# Mutating a minibinder against a regulator of G-protein signaling 4-like protein

Target, a regulator of G-protein signaling 4-like protein from jawed vertebrates (possibly a single domain): MLLHPYGQRAFRAFLESEFSEENLDFWMACEDYRKLRGCDKLQDNARKIYDQYVTIQAPKEVNLDSQTRDVTNRNILLPTRSCFEQAQRRIFGLMEKDSYPRFLRSPVYQALVQPNGQDPNGAM

Starting design, an 85-residue minibinder: DEEEDEEEEDERRKELLKAMFPHLKKLRKNVKKNGITEKQAEGLAIFLFFFLFLMREVKDPEFKKEYEKLADEIDELFEEFEKKQ

Predicted complex (target, then binder):
């Protein structure tokens, strides 16, 4: 383990403010899928994830490149535990490249790391 | 090849984690001394979550070992804060 539940909820709220919370939700769903016990659960759970996040105009569609979408479309025909591995890595990369830098520029982060004493126009 | 991109991703993650480390050290000292305000708790939670999130994907086990203890210490402080609510 793992990811602290409080941190997960806080990060998700940040992503909601940027209209990208589906990226974390997808990543977490894929992680849960990968850890499923029992092969009889893979097909139903893979279809739920695919329908929610991957199919064109899904309710929480994530931004996959065409190659990743093609791989995932083939994998869903007979899903294994690695069915979403490439898509999951793609979406992690989007959060790393887009969401994390925006967090570093956010007022929430700046208040956390910026002491009060350095105003650029400042008052001494 | 796709494998080349993964090695560059790992180096980028390690660079991000190295950049985060001084801030984590400073935050840990401040939290131990002053506690966490509600405003700080949200930002710290996101920052720590991202730190752990990136650490999870790093391939280099020696790098992970070096930074994981600090993240665990901060996570323990969060658990204490959560209990006081």
């Amino acid at each position: 383990m793992l990811l602290h539940p409080y941190g997960q909820r806080a990060f998700r709220a940040f992503l909601e403010s940027e209209f990208s919370e589906e990226n974390l939700d997808f990543w977490m769903a894929c992680e849960d899928y990968r850890k499923l016990r029992g092969c009889d659960k893979l097909q139903d759970n893979a279809r739920k994830i695919y329908d929610q996040y991957v199919t064109i105009q899904a309710p929480k569609e994530v931004n996959l490149d065409s190659q990743t979408r093609d791989v995932t479309n083939r994998n869903i025909l007979l899903p294994t535990r690695s069915c979403f591995e490439q898509a999951q890595r793609r979406i992690f990369g989007l959060m790393e490249k887009d969401s994390y830098p925006r967090f570093l520029r956010s007022p929430v982060y700046q208040a956390l790391v910026q002491p009060n004493g350095q105003d650029p126009n400042g008052a001494m | 090849d796709e494998e080349e991109d993964e090695e560059e991703e790992d180096e980028r993650r390690k660079e991000l984690l190295k950049a985060m480390f001084p801030h984590l050290k400073k935050l840990r000292k401040n939290v131990k001394k002053n506690g966490i305000t509600e405003k700080q708790a949200e930002g710290l939670a996101i920052f720590l979550f991202f730190f752990l999130f990136l650490m999870r994907e790093v391939k280099d086990p020696e790098f992970k070992k070096e930074y994981e203890k600090l993240a665990d210490e901060i996570d323990e402080l969060f658990e204490e804060f959560e209990k006081k609510q």

The site is mostly helical. The binder's second helix lies across hydrophobic target residues, including F11, W27, F92, Y100, F103 and L112. Its first helix forms salt bridges with the target's R89 and E96, and its third sits by the target's N-terminus.

All structures and binding changes described here are computed predictions, unconfirmed by experiment. Each variant is made from the best design so far and compared with it.

## F53M

What happens when the binder's F53 becomes methionine? The mutation is expected to help. F53 rests against the target's W27, F92 and M95, and methionine keeps these partners while also reaching F11 and L24. A flexible chain probably fits this hydrophobic hollow better than a rigid ring. This variant becomes the best design so far.

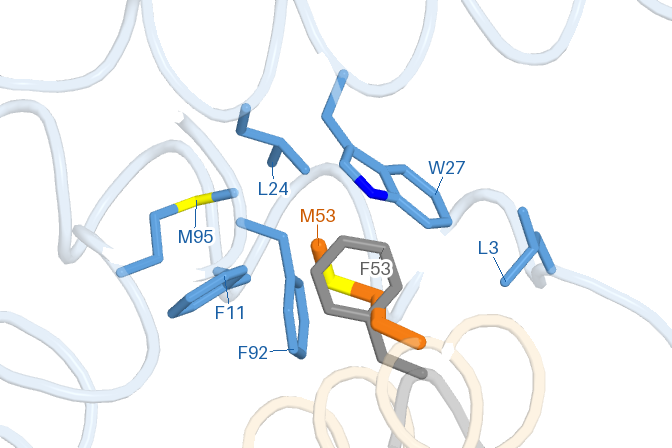
F53M among the target's F11, L24, W27, F92 and M95, with the old side chain gray, the new one orange and target residues blue. Dashes in these pictures mark polar contacts in a single prediction; the text counts only contacts that most of the models share.

## F49Y

How does a hydroxyl on the binder's F49 fare? F49Y is expected to hurt. Tyrosine meets the same target residues, L3, G7, Q8 and F11, but the binder's M53 loses the target's M95. The hydroxyl may be awkward to bury, or may nudge the helix.

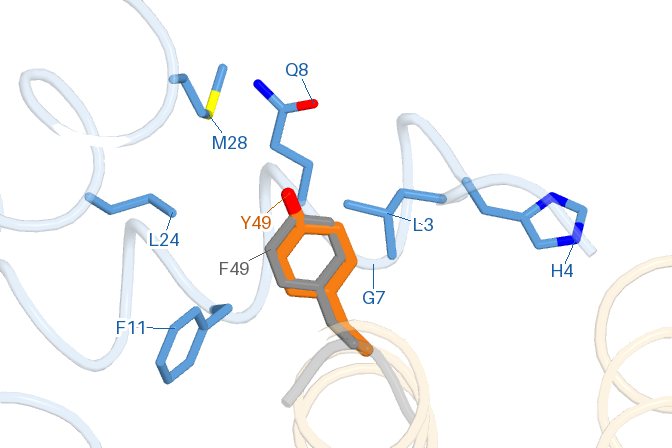
F49Y with the target's L3, G7, Q8 and F11.

## D75Y

What does D75Y do in the binder's third helix? It is expected to hurt. Aspartate only grazes the target's M1, L2 and H4, whereas tyrosine settles against H4. Elsewhere, the binder's L16 and R56 lose the target's Y100 and W27 respectively, which may outweigh that gain.

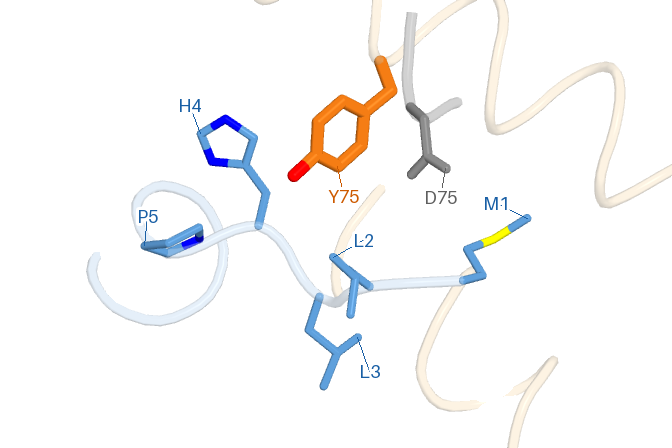
D75Y beside the target's M1, L2 and H4.

## M20I, M53W and M55Y

What comes of combining M20I, M53W and M55Y? Together they are expected to hurt. Tryptophan keeps the partners of M53, but binder position 20 lets go of the target's Y100, and position 55 of its M1. The branched and bulky replacements may fit less readily than methionine, though no single mutation can be blamed.

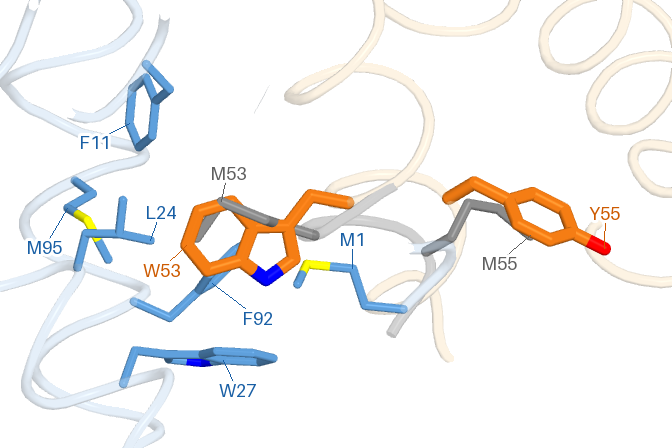
M53W and M55Y with the target's M1, F11, W27 and F92.

## G43V, F49H and F78N

How does the binder respond to G43V, F49H and F78N? The set is expected to hurt badly, and no reliable bound arrangement emerges. Valine adds bulk where glycine sits near the target's F103, V108 and L112. The other mutations put polar groups where phenylalanines cover the target's F11 and H4. Any of these could contribute.

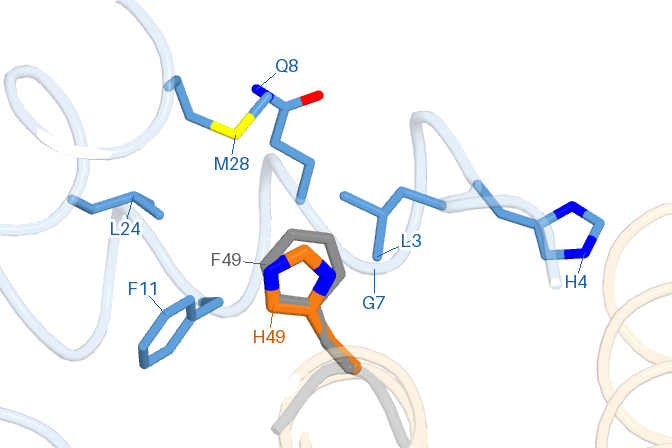
F49H with the target's L3, G7, Q8 and F11.

## A45D

What if the binder's A45 becomes aspartate? This is expected to hurt severely, and the binder can no longer be placed with confidence. Alanine lies against the target's Y6, where a larger, charged group probably lacks both room and water.

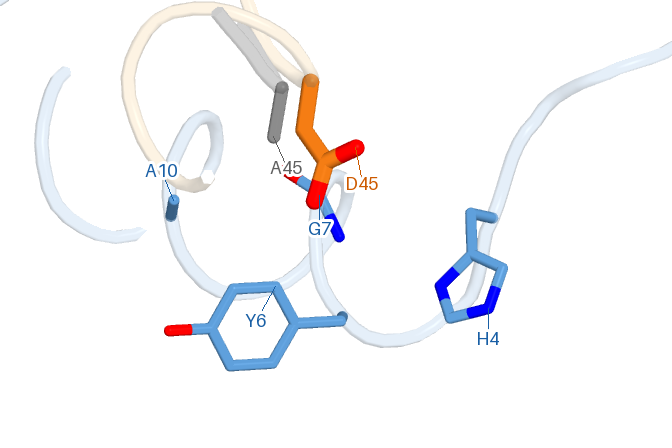
A45D near the target's Y6, G7 and A10.

## E9F, G35R and F78L

What is the effect of E9F, G35R and F78L together? The variant is expected to hurt binding. Binder position 9 gives up a light touch on the target's R89, while the new arginine only brushes the target's N116. L78 hardly reaches the target's H4, where F78 rests on both H4 and G7. Thinner packing may matter, but the effects cannot be separated.

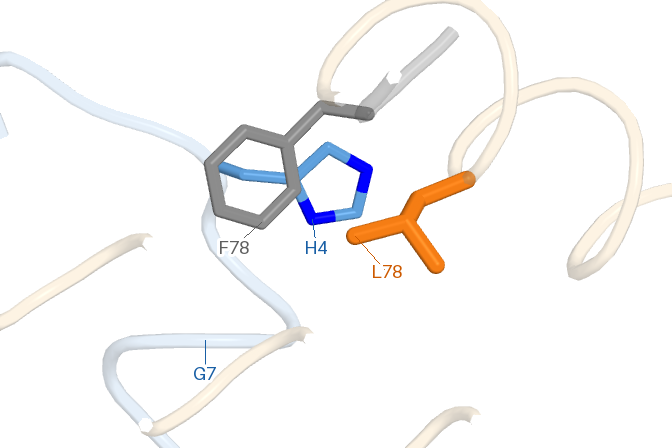
F78L beside the target's H4 and G7.

## F49L

Can leucine stand in for the binder's F49? F49L is expected to hurt a great deal. Leucine keeps the target's L3, Q8 and F11 and adds L24, but leaves G7, while the binder's M53 loses F11. A flat ring probably suits the surface over that glycine. Taken with F49Y, this suggests a preference for an aromatic ring without a polar tip.

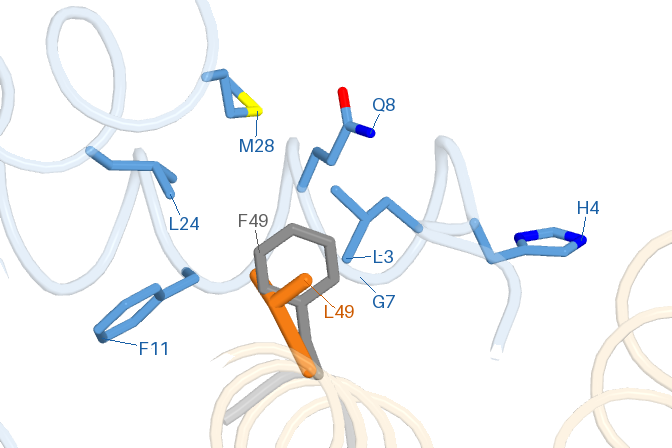
F49L with the target's L3, G7, Q8, F11 and L24.

## G35A

What does G35A do in the binder's loop? It is expected to hurt. Neither residue holds a lasting contact with the target, so the contacts do not explain the result. The turn may need backbone angles that glycine adopts most easily.

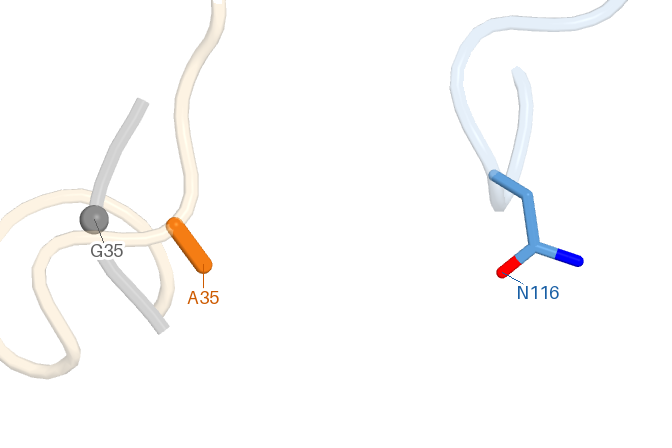
G35A with the target's N116.

## L16Y, M55R and F78V

How do L16Y, M55R and F78V fare as a group? They are expected to hurt greatly. The binder's Y16 adds the target's E96 to its contact with Y100, but R55 leaves the target's M1 and V78 leaves G7. Centrally, the binder's F50 loses the target's F92 and E96, and M53 loses F11. That loosening may explain the outcome, whichever mutation causes it.

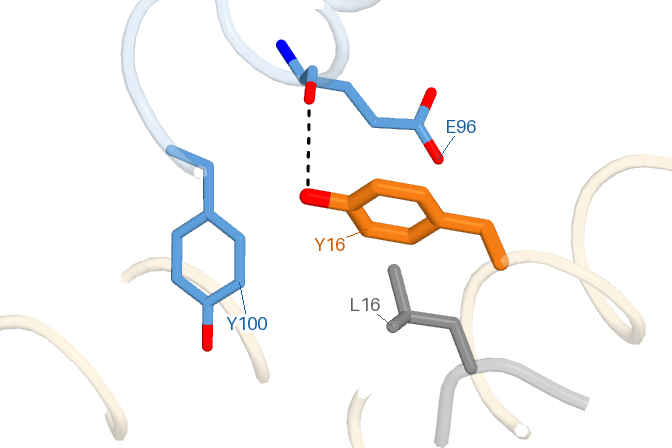
L16Y beside the target's E96 and Y100.

## K39Y

What follows from K39Y, near the start of the binder's second helix? The mutation is expected to hurt. Both side chains lie on the target's A111, so the ring finds no new partner. Contacts elsewhere are both gained and lost, leaving no clear explanation.

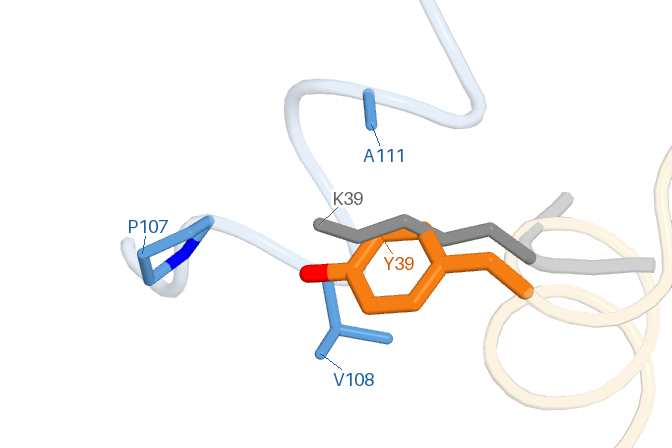
K39Y near the target's P107, V108 and A111.

## L54Q

What happens when the binder's L54 becomes glutamine? L54Q is expected to hurt substantially. Glutamine still touches the target's F92, but brings a polar amide to a hydrophobic contact. The likely cost is shielding that amide from water, so keeping a partner need not preserve the quality of the interaction.

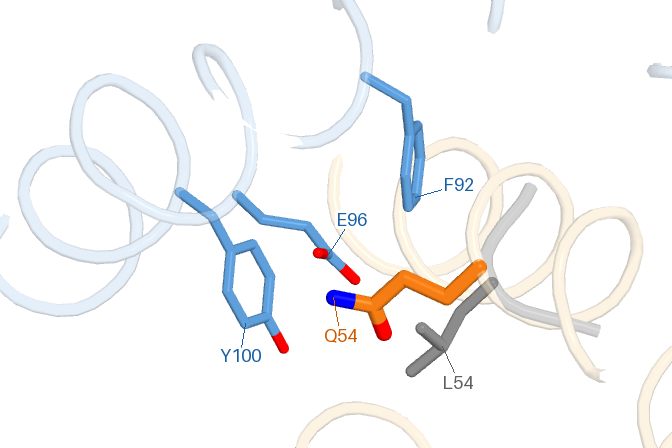
L54Q with the target's F92, E96 and Y100.

## E42Y

What does a tyrosine in place of the binder's E42 bring? E42Y is expected to hurt. Glutamate skims the target's Y6, A10 and V108, while tyrosine leans on R9 and A10. Farther along, the binder's R56 and E57 lose hydrogen bonds to the target's M1 backbone and W27 respectively, perhaps because the helix shifts.

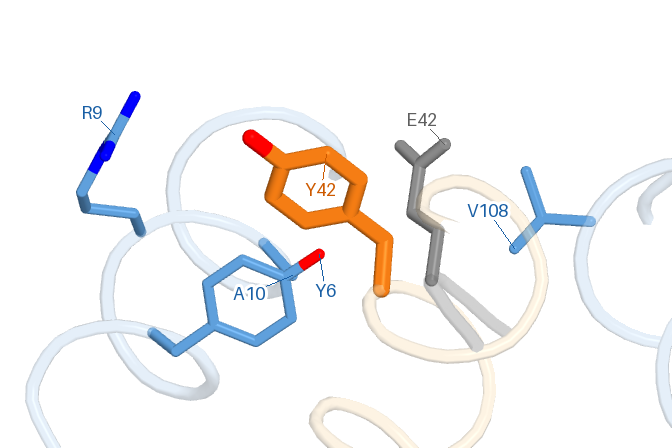
E42Y with the target's Y6, R9, A10 and V108.

## E57M

How does E57M affect the far end of the binder's second helix? It is expected to help. Glutamate hydrogen-bonds to the target's W27 and touches F92. Methionine gives up that bond but nestles against W27, R89 and F92, and the binder's D10 gains a salt bridge to R89. These aromatic surroundings probably suit a nonpolar chain better than a charge. With F53M and E57M, this is now the best design so far.

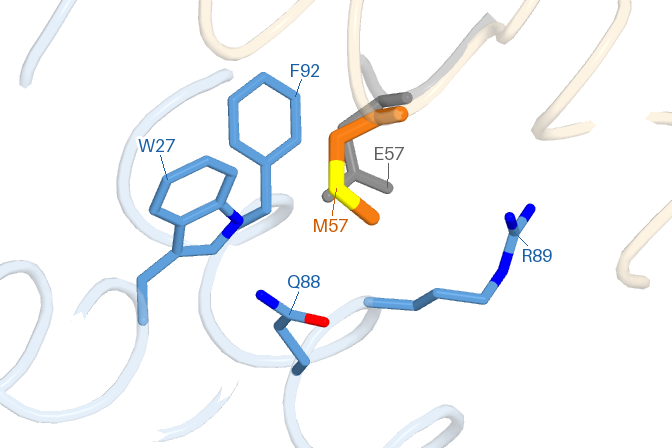
E57M among the target's W27, Q88, R89 and F92.

## A45G, L52Q and D75S

What results from A45G, L52Q and D75S together? The combination is expected to help. The binder's G45 leaves the target's Y6 and just brushes G7. Q52 keeps the target's M1 but drops L3, and S75 grazes L2 and L3 instead of H4. The salt bridge from the binder's D10 also disappears, so the contacts offer no obvious explanation. Less crowding near the target's N-terminus is possible, but no mutation can be credited alone. All three are carried forward in the best design so far.

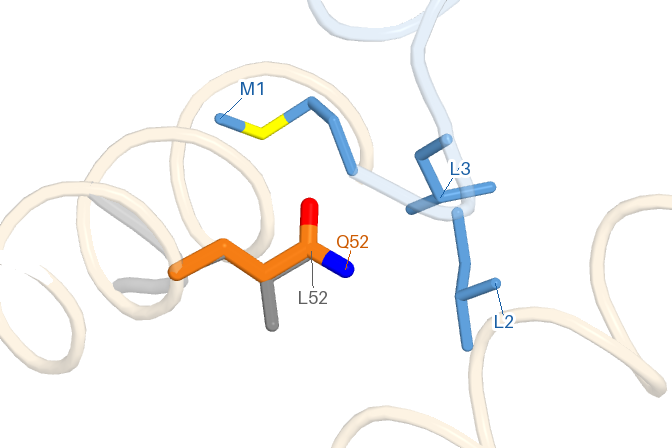
L52Q beside the target's M1, L2 and L3.

## I46A

What does trimming the binder's I46 to alanine do? I46A is expected to leave binding about the same. Alanine still touches the target's A10, F11 and F103, and the binder's F47 picks up the target's L104. The extra bulk of isoleucine seems dispensable, but with no gain the mutation is not kept.

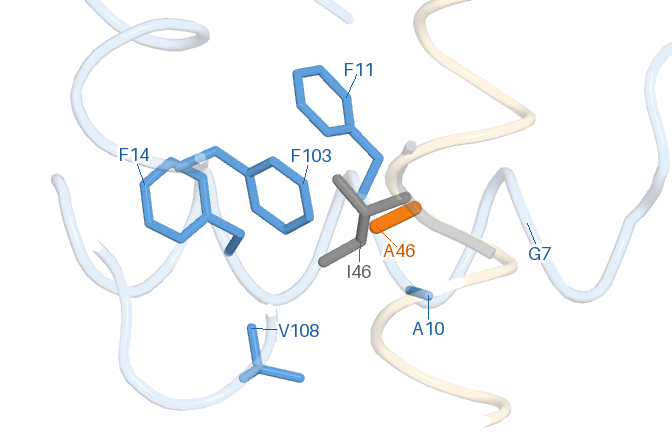
I46A among the target's A10, F11 and F103.

## L44D

What if aspartate replaces the binder's L44? L44D is expected to hurt sharply. Leucine presses against the target's L112, which aspartate scarcely reaches, and the binder's L27 loses L112 as well. The charge probably breaks up a small hydrophobic cluster.

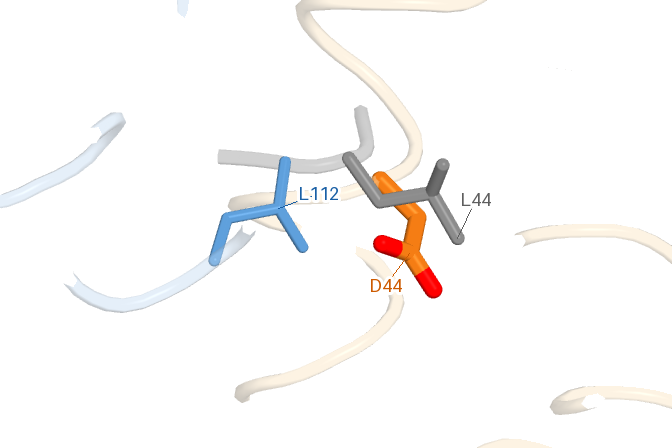
L44D beside the target's L112.

## I46V, F50H and K59T

How does a variant with I46V, F50H and K59T compare? It is expected to hurt markedly. The binder's H50 retains only the target's Y100, losing F11, F92 and E96. V46 keeps the target's F103 but trades A10 and F11 for G7 and Y109. T59 removes a positive charge near the target's R89. Since position 46 tolerates alanine, F50H is a plausible main cause, though it is not tested alone.

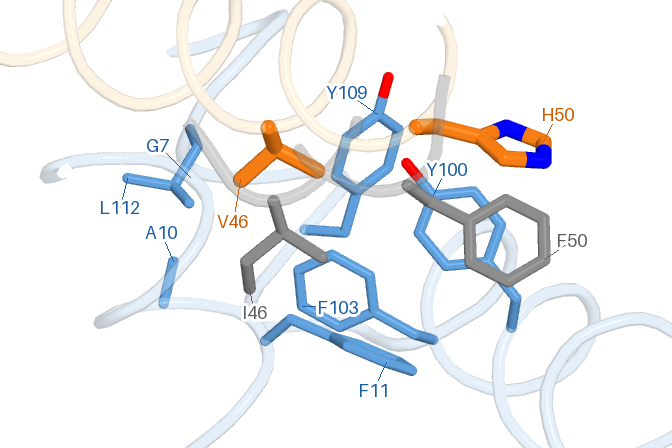
I46V and F50H with the target's A10, F11, Y100 and F103.

## What this target wants from a binder

The best design overall carries A45G, L52Q, F53M, E57M and D75S. It is predicted to bind far better than the start, with a confidently modelled interface.

Final design: DEEEDEEEEDERRKELLKAMFPHLKKLRKNVKKNGITEKQAEGLGIFLFFFQMLMRMVKDPEFKKEYEKLADEISELFEEFEKKQ

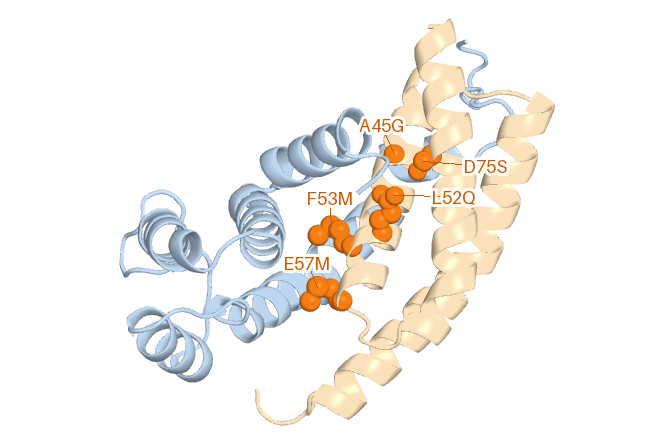
The final complex, with the target pale blue, the binder pale orange and side chains that differ from the start shown as orange spheres.

The predictions favor a largely hydrophobic face on the binder's second helix. They prefer flexible methionines at binder positions 53 and 57, against the target's W27 and F92, and phenylalanine at 49, over the target's G7 and F11. Leucines suit positions 44 and 54, against the target's L112 and F92 respectively. The binder's F50 spans the target's F11, F92 and Y100 and appears worth keeping, though that evidence comes from combined mutations. Position 46 accepts isoleucine or alanine, while 45 seems to need a small, uncharged residue.

Around this core, the modelled salt bridges join the binder's E6 and E9 to the target's R89, its R12 and R13 to the target's E96, and its R56 to the target's E31. Their individual worth is untested.

The predictions disfavor aspartate at binder positions 44 and 45, glutamine at 54, leucine or tyrosine at 49, and alanine in place of the loop's G35. They also argue against tyrosine at the peripheral positions 39, 42 and 75, even where it adds a local contact.